Substitutions in a minibinder against a phage integrase domain

Target, the phage integrase N-terminal SAM-like domain-containing protein of Glaciecola sp. SC05: MNDLISQVVTEIHYRGYSSNTKQSYTSHLIRMARFFGRPLDEVSCDELNTYFQHPSVRRLSYASIALQINSLAFLYKHGKRLAIPPSI

Starting binder, 74 residues: MAERFDKEEAREKARRYARLMMRVLEESGGISPSAVREFMEPLLDMIDAFLKTATSEDEVKDFVISLFLRIILR

This is the structural model for those sequences.
Amino acid sequence: MNDLISQVVTEIHYRGYSSNTKQSYTSHLIRMARFFGRPLDEVSCDELNTYFQHPSVRRLSYASIALQINSLAFLYKHGKRLAIPPSI
Amino acid sequence: MAERFDKEEAREKARRYARLMMRVLEESGGISPSAVREFMEPLLDMIDAFLKTATSEDEVKDFVISLFLRIILR
Repeated sequence: MNDLISQVVTEIHYRGYSSNTKQSYTSHLIRMARFFGRPLDEVSCDELNTYFQHPSVRRLSYASIALQINSLAFLYKHGKRLAIPPSI
Repeated sequence: MAERFDKEEAREKARRYARLMMRVLEESGGISPSAVREFMEPLLDMIDAFLKTATSEDEVKDFVISLFLRIILR
């Protein structure tokens, strides 16, 4: 189990987010961490794109994908990794 | 008739979810309100530009996801 995910769960609890949000974020982060086999803070943008293009993930709704991206954003906030988008 | 790619429906859905995802980042403190105001219109313009060549909703979804992954990782 990734210690980073445990820190995310603790932070969600202290911020008073709903039980549904806690369960959803935890489930998505665990599934992604198992897919990569290493801590999510070591996974590149290109590797995450590959995950989201996998058929079992790609078929999910925008809402489900958004929840997964939001869980990643929450996880990365502790590492101060959120940034302004580069130009395309 | 087999389901076909409706570009306008895909555009509106992609723009709606991009706005939602940006608001969630703002509320979580991942991006400032002034940055949201500055980047929202360019982001929507990039989606519109991609739609010119997109051939499926999956391509549009992939593009939107890629944009937001760059936001949260940089």

The site was largely helical. The binder's first helix lay against target Tyr62, Ala66 and Asn70, its second reached Ile84 and Ile88, and its third ran from Arg58 across Phe52 to Tyr76. All structures and binding effects here were computed, not measured. Each candidate carried substitutions in the template, the best binder so far, which stayed unchanged unless stated.

Candidate 1. Phenylalanine went in place of Ile65, which lay against target Phe52, Ile65 and Ile69, and valine in place of Ser66, which grazed Asn49. Relative to the template, this made a far poorer predicted binder. No reliable complex emerged; the ring may have crowded a closely fitted patch, though valine could share the blame.

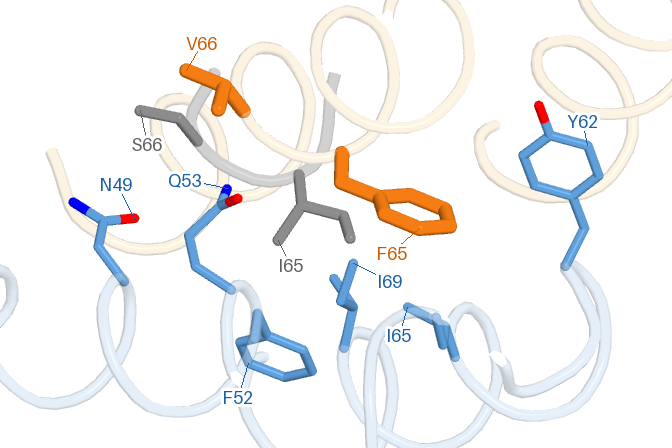
Phe65 and Val66 near target Asn49, Phe52 and Ile69, with old side chains gray, new ones orange and target residues blue. The close-ups each come from a single predicted structure, whose polar contacts are dashed; a bond that most other predictions lack is treated as absent in the text.

Candidate 2. Isoleucine went in place of Leu67, which touched target Ile88, and lysine in place of Arg70, which brushed Cys45 and Ile88. The pair was about neutral for predicted binding. Ile67 made no lasting contact and Lys70 only grazed Cys45, suggesting that both positions were peripheral.

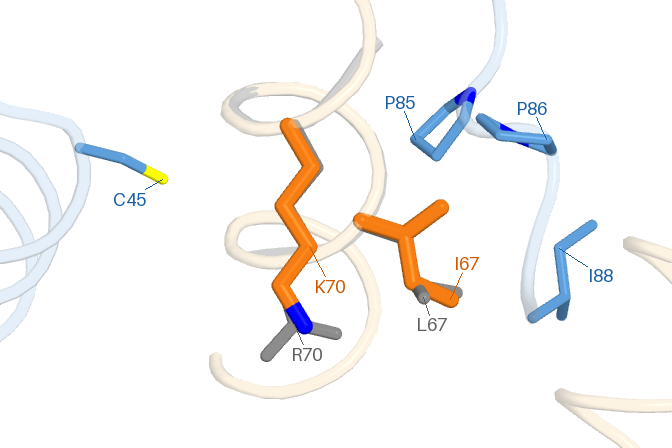
Ile67 and Lys70 with target Cys45 and Ile88.

Candidate 3. This had histidine in place of Val24, which rested on target Asn70, and valine in place of Ile71, which skimmed Leu82 and Ala83. It was predicted to bind about as strongly as the template. His24 hydrogen-bonded to Asn70 while Val71 lost touch, so the effects were perhaps small or offsetting.

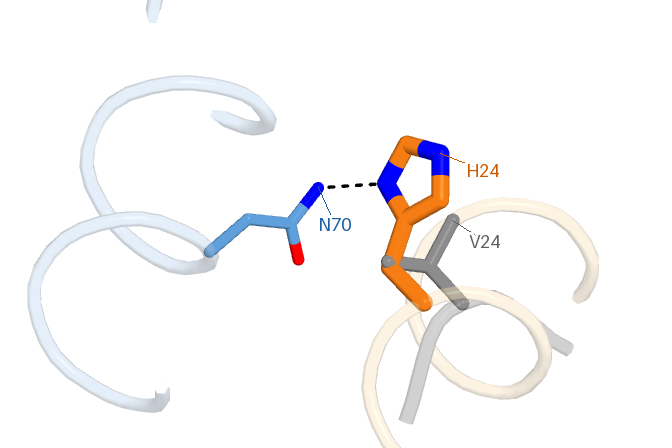
His24 with target Asn70.

Candidate 4. Glutamine went in place of both Val24, beside target Asn70, and Arg74, against Ala83. The prediction was an improvement, and this became the template. Gln24 hydrogen-bonded to Asn70, and Gln74 grazed Ala83 and Pro85. An amide suits Asn70, but histidine had also bonded there without a net gain, so that bond alone was an incomplete explanation.

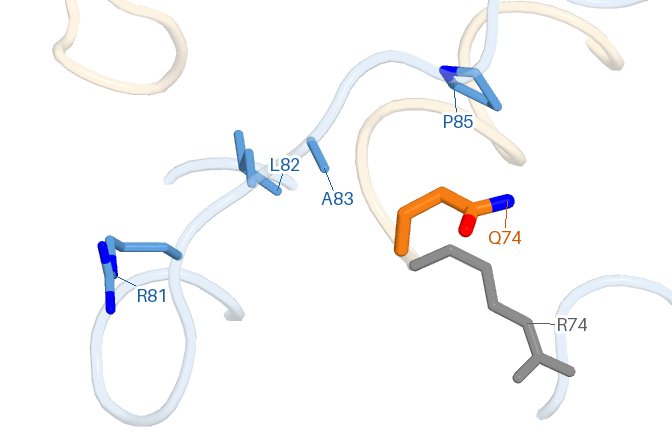
Gln74 with target Arg81, Ala83 and Pro85.

Candidate 5. Leucine went in place of Lys61, which touched target Tyr62 and hydrogen-bonded to the backbone of Arg58 and Leu60. Histidine replaced Glu27, valine Ile31 and arginine Ser66, which had grazed target Tyr17, Leu82/Ile84 and Asn49, respectively. These made a much poorer predicted binder, with no dependable placement. Leucine's side chain cannot donate hydrogen bonds, one possible cause among several.

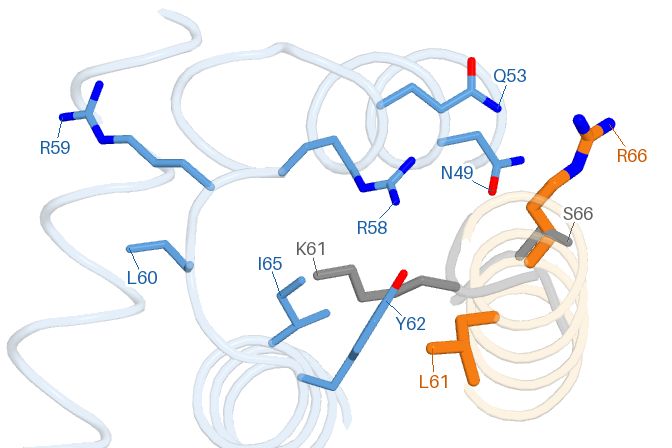
Leu61 and Arg66 with target Asn49, Arg58, Leu60 and Tyr62.

Candidate 6. Alanine went in place of Asp62, which touched target Gln53 and formed a salt bridge with Arg58, and tryptophan in place of Ile72, nestled among Ile69, Leu72, Ala73 and Leu82. The pair was unfavorable for predicted binding. Ala62 made a backbone hydrogen bond to Gln53 but lost the salt bridge; Trp72, probably too bulky, held no stable contact.

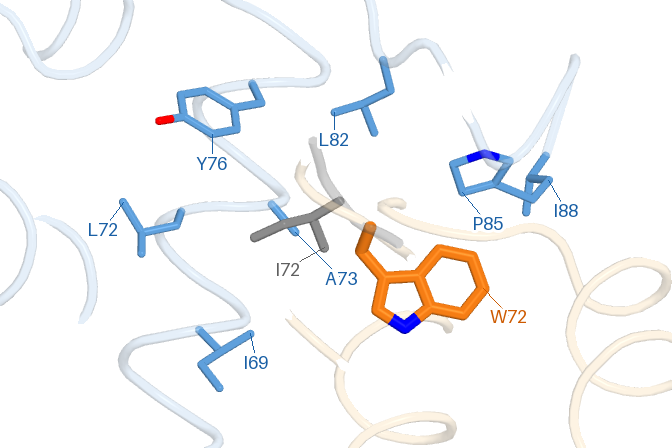
Trp72 with target Ile69, Leu72, Ala73 and Leu82.

Candidate 7. This had serine in place of Gly29, which made a backbone hydrogen bond to target Lys77, and methionine in place of Leu69, seated against Leu48, Asn49 and Phe52. It was predicted to bind far more weakly than the template. The complex became too uncertain to interpret; the loop may have needed glycine's flexibility, or the patch leucine's branched shape.

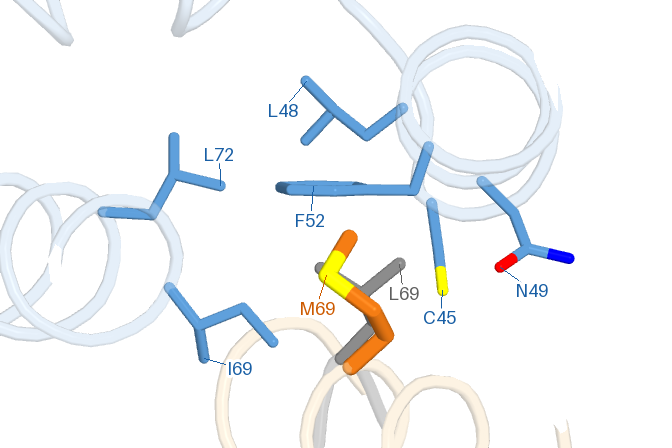
Met69 with target Leu48, Asn49 and Phe52.

Candidate 8. Phenylalanine went in place of Tyr17, against target Tyr62 and Ala63, and tyrosine in place of Phe39, against Ile84. The computed result was an improvement and became the template. Phe17 met Tyr62 and Ala66, Tyr39 shifted to Pro86, and binder Val64 left Tyr62. Shedding a hydroxyl may have suited the nonpolar surface at Ala66, but the contacts gave no clear explanation.

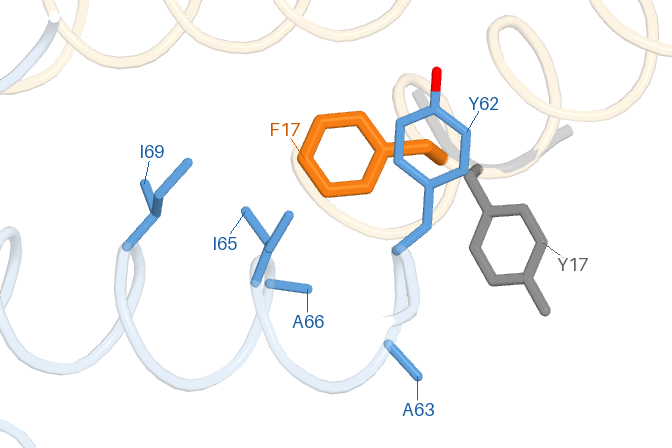
Phe17 with target Tyr62, Ala63 and Ala66.

Candidate 9. Isoleucine went in place of Met21, against target Ala66 and Ile69, and leucine in place of Gly30, a loop residue without a lasting contact. These made a better predicted binder, which became the template. Ile21 kept the same partners, while Leu30 reached Ala73, Phe74 and Lys77, and binder Ser28 gained a backbone hydrogen bond to target Tyr17. Covering more hydrophobic surface plausibly helped, though Leu30 was not tested alone.

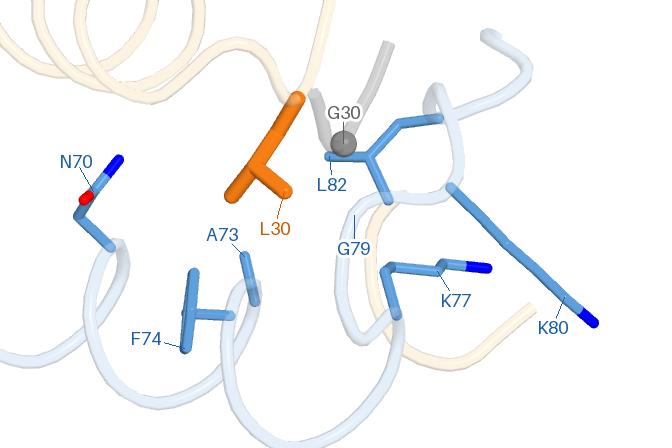
Leu30 with target Ala73, Phe74 and Lys77.

Candidate 10. Proline went in place of Arg4 and leucine in place of Ile31, neither then in regular contact. Glutamine replaced Lys61, still bonded to the backbone of target Arg58 and Leu60, and phenylalanine replaced Leu73, against Cys45, Leu48 and Tyr76. The set was favorable for predicted binding and became the template. Pro4 stayed clear, Leu31 engaged Leu82 and Ile84, Gln61 kept the Arg58 bond, and Phe73 added Ser44. Broader nonpolar coverage was a likely, jointly earned, benefit.

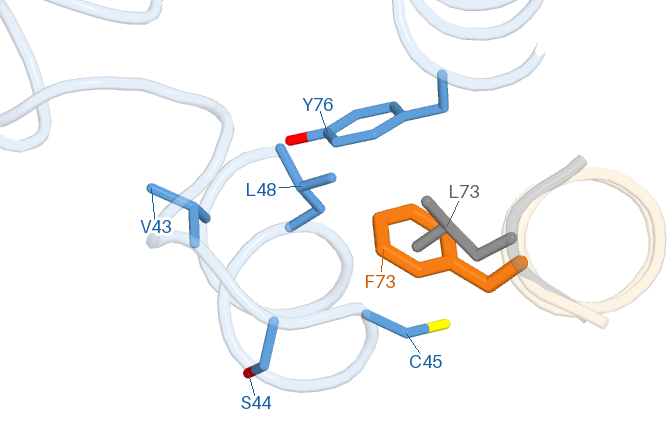
Phe73 with target Ser44, Cys45, Leu48 and Tyr76.

Candidate 11. This had valine in place of Leu25, against target Asn70 and Leu82, and isoleucine in place of Leu30, which now touched Ala73, Phe74, Gly79 and Leu82 and shared a backbone hydrogen bond with Leu82. It was predicted to bind more weakly than the template. Both residues lost Leu82, despite backbone bonds from Val25 to Asn70 and Ile30 to Lys77. Branching nearer the backbone probably fitted less well.

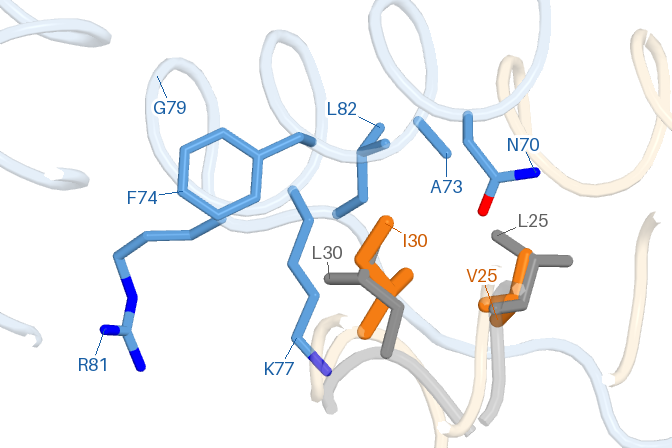
Val25 and Ile30 with target Asn70, Phe74, Lys77 and Leu82.

Candidate 12. Asparagine went in place of Phe17, now against target Tyr62 and Ile65, and leucine in place of Asp58, salt-bridged to Arg58. The prediction was a regression. Asn17 retained only Tyr62, Leu58 touched Arg58 without pairing charges, and binder Gln61 lost its hydrogen bond. A small polar residue probably covered the hydrophobic surface poorly, although the lost polar links could also have mattered.

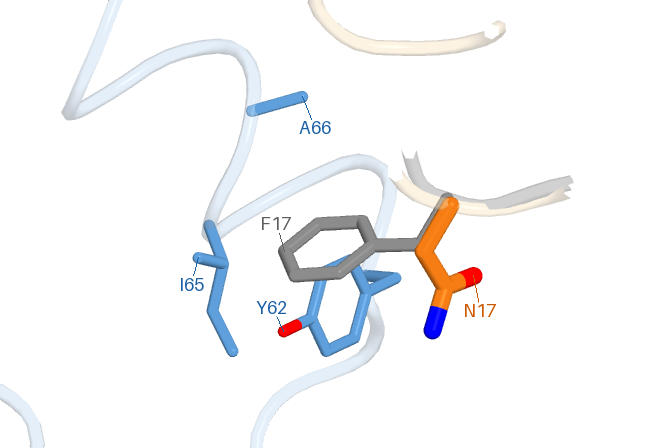
Asn17 with target Tyr62, Ile65 and Ala66.

Candidate 13. Alanine went in place of Leu69, against target Leu48, Asn49 and Phe52, and aspartate in place of Gln74, which touched Pro85 and hydrogen-bonded with Lys77 and Ala83. These made a poorer predicted binder. Ala69 merely grazed Cys45 and Asn49, and Asp74 lost the bonds. Both side chains were probably too short.

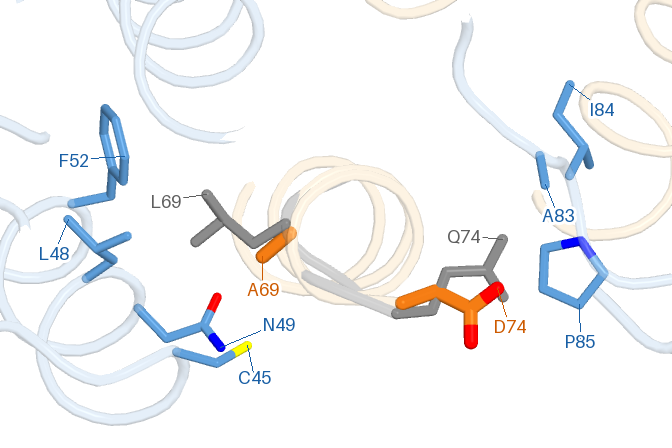
Ala69 and Asp74 with target Leu48, Phe52, Ala83 and Pro85.

Candidate 14. Alanine went in place of both Ser28, hydrogen-bonded to target Asn70 and through backbone to Tyr17, and Asp58, paired with Arg58. This was roughly neutral for predicted binding. The Tyr17 bond survived, while the Asn70 bond and salt bridge disappeared. Both seemed dispensable, which pointed toward Asn17 as the larger problem in candidate 12.

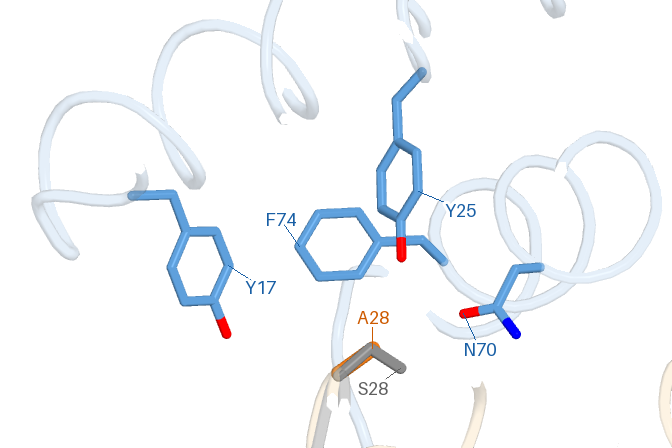
Ala28 with target Tyr17 and Asn70.

Candidate 15. This had tyrosine in place of Leu31, against target Leu82 and Ile84, and proline in place of Asp62, which touched Gln53 and paired with Arg58. It was predicted to bind far more weakly than the template. Tyr31 only brushed Lys77, and Pro62 kept its neighbors without the salt bridge. Lost hydrophobic contact and proline's distortion of the third helix were both plausible causes.

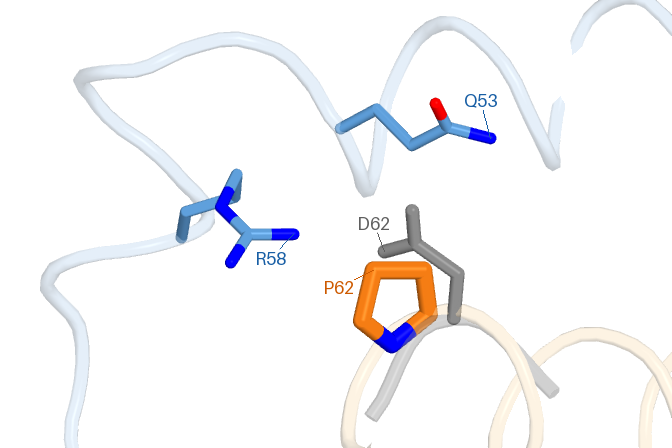
Pro62 with target Gln53 and Arg58.

Candidate 16. Lysine went in place of Glu57, which grazed target Tyr62; asparagine in place of both Asp58 and Asp62, each paired with Arg58; and glutamine in place of Ile71, now against Leu82 and Ile84. The computed result was a regression. Lys57 lost contact, the salt bridges vanished, Gln71 only skimmed Ala83, Pro85 and Ser87, and binder Leu30 lost its Leu82 backbone bond. Removing negative charge near Arg58 or hydrophobic cover from Leu82 could explain it.

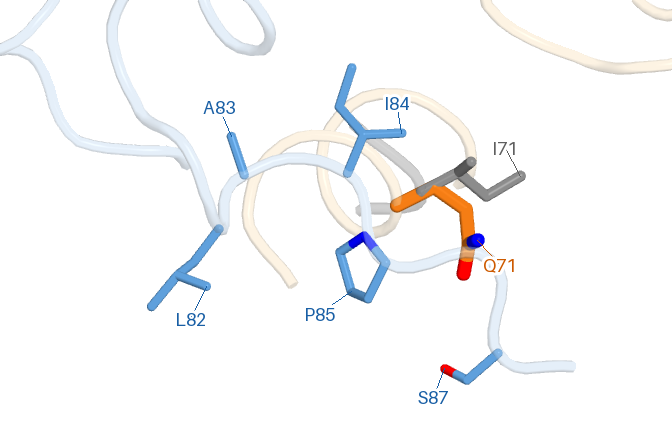
Gln71 with target Leu82, Ile84 and Pro85.

Candidate 17. Threonine went in place of Ser32, which brushed target Arg81, and serine in place of Leu43, which brushed Ile88. These made a poorer predicted binder. Neither held a contact, and binder Leu25 slipped off Leu82. Such faint original contacts explained little; Leu43 may have supported the binder's own fold.

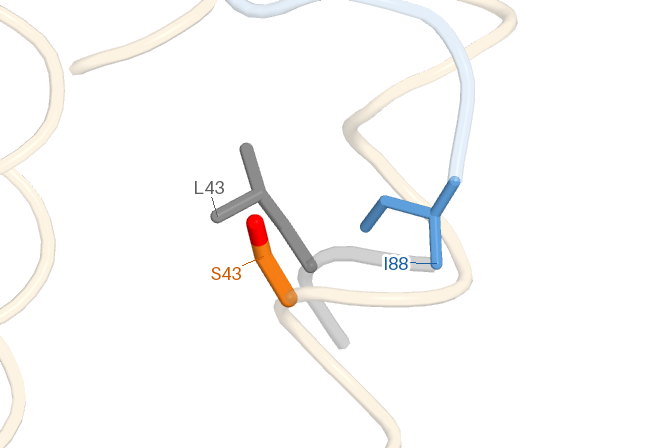
Ser43 with target Ile88.

Candidate 18. Arginine went in place of Leu31, against target Leu82 and Ile84, and leucine in place of Phe68, which grazed Ile69. The pair was strongly unfavorable for predicted binding. Neither stayed in contact, and binder Gln24 lost its hydrogen bonds to target Leu67 and Asn70. Like tyrosine, arginine seemed ill suited to this aliphatic patch, though losing Phe68 may also have loosened the binder's core.

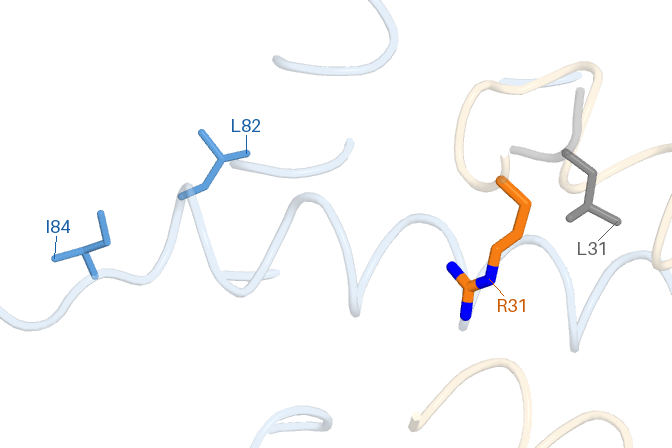
Arg31 with target Leu82 and Ile84.

The best design was candidate 10, which also carried the substitutions of candidates 4, 8 and 9. It had a confidently modelled interface and was predicted to bind far better than the starting binder.

Final binder: MAEPFDKEEAREKARRFARLIMRQLEESGLLSPSAVREYMEPLLDMIDAFLKTATSEDEVQDFVISLFLRIIFQ

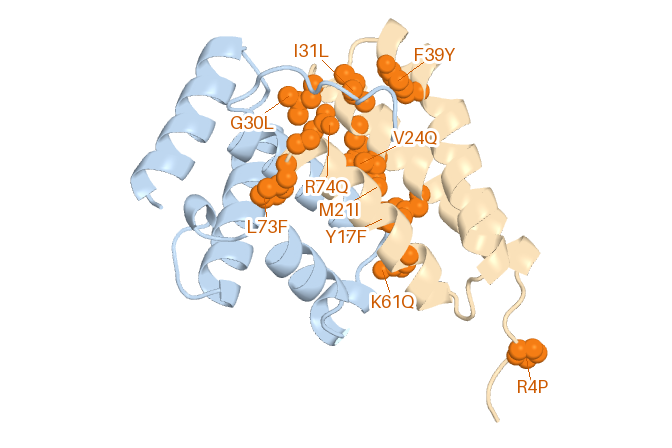
The final complex, with the target pale blue, the binder pale orange and side chains differing from the start as orange spheres.

Since substitutions came in groups, preferences at single positions remained inferences. The predictions favored a broad, closely fitted hydrophobic face. Binder Phe17 and Ile21 covered the target helix from Tyr62 to Ile69, Ile65 and Leu69 flanked target Phe52, and Ile72 and Phe73 met Tyr76. Leucines at 25, 30 and 31, with Ile71, gathered around target Leu82 and Ile84, with Leu30 also reaching Phe74.

At the edges, the predictions favored binder glutamines at 24, 61 and 74 for hydrogen bonding, and Asp62 facing target Arg58, whereas the side chains of Ser28 and Asp58 seemed expendable. They argued against large rings at 31, 65 or 72, polar residues at 17, 31 or 71, alanine or methionine at 69, branching near the backbone at 25 and 30, and proline within the third helix.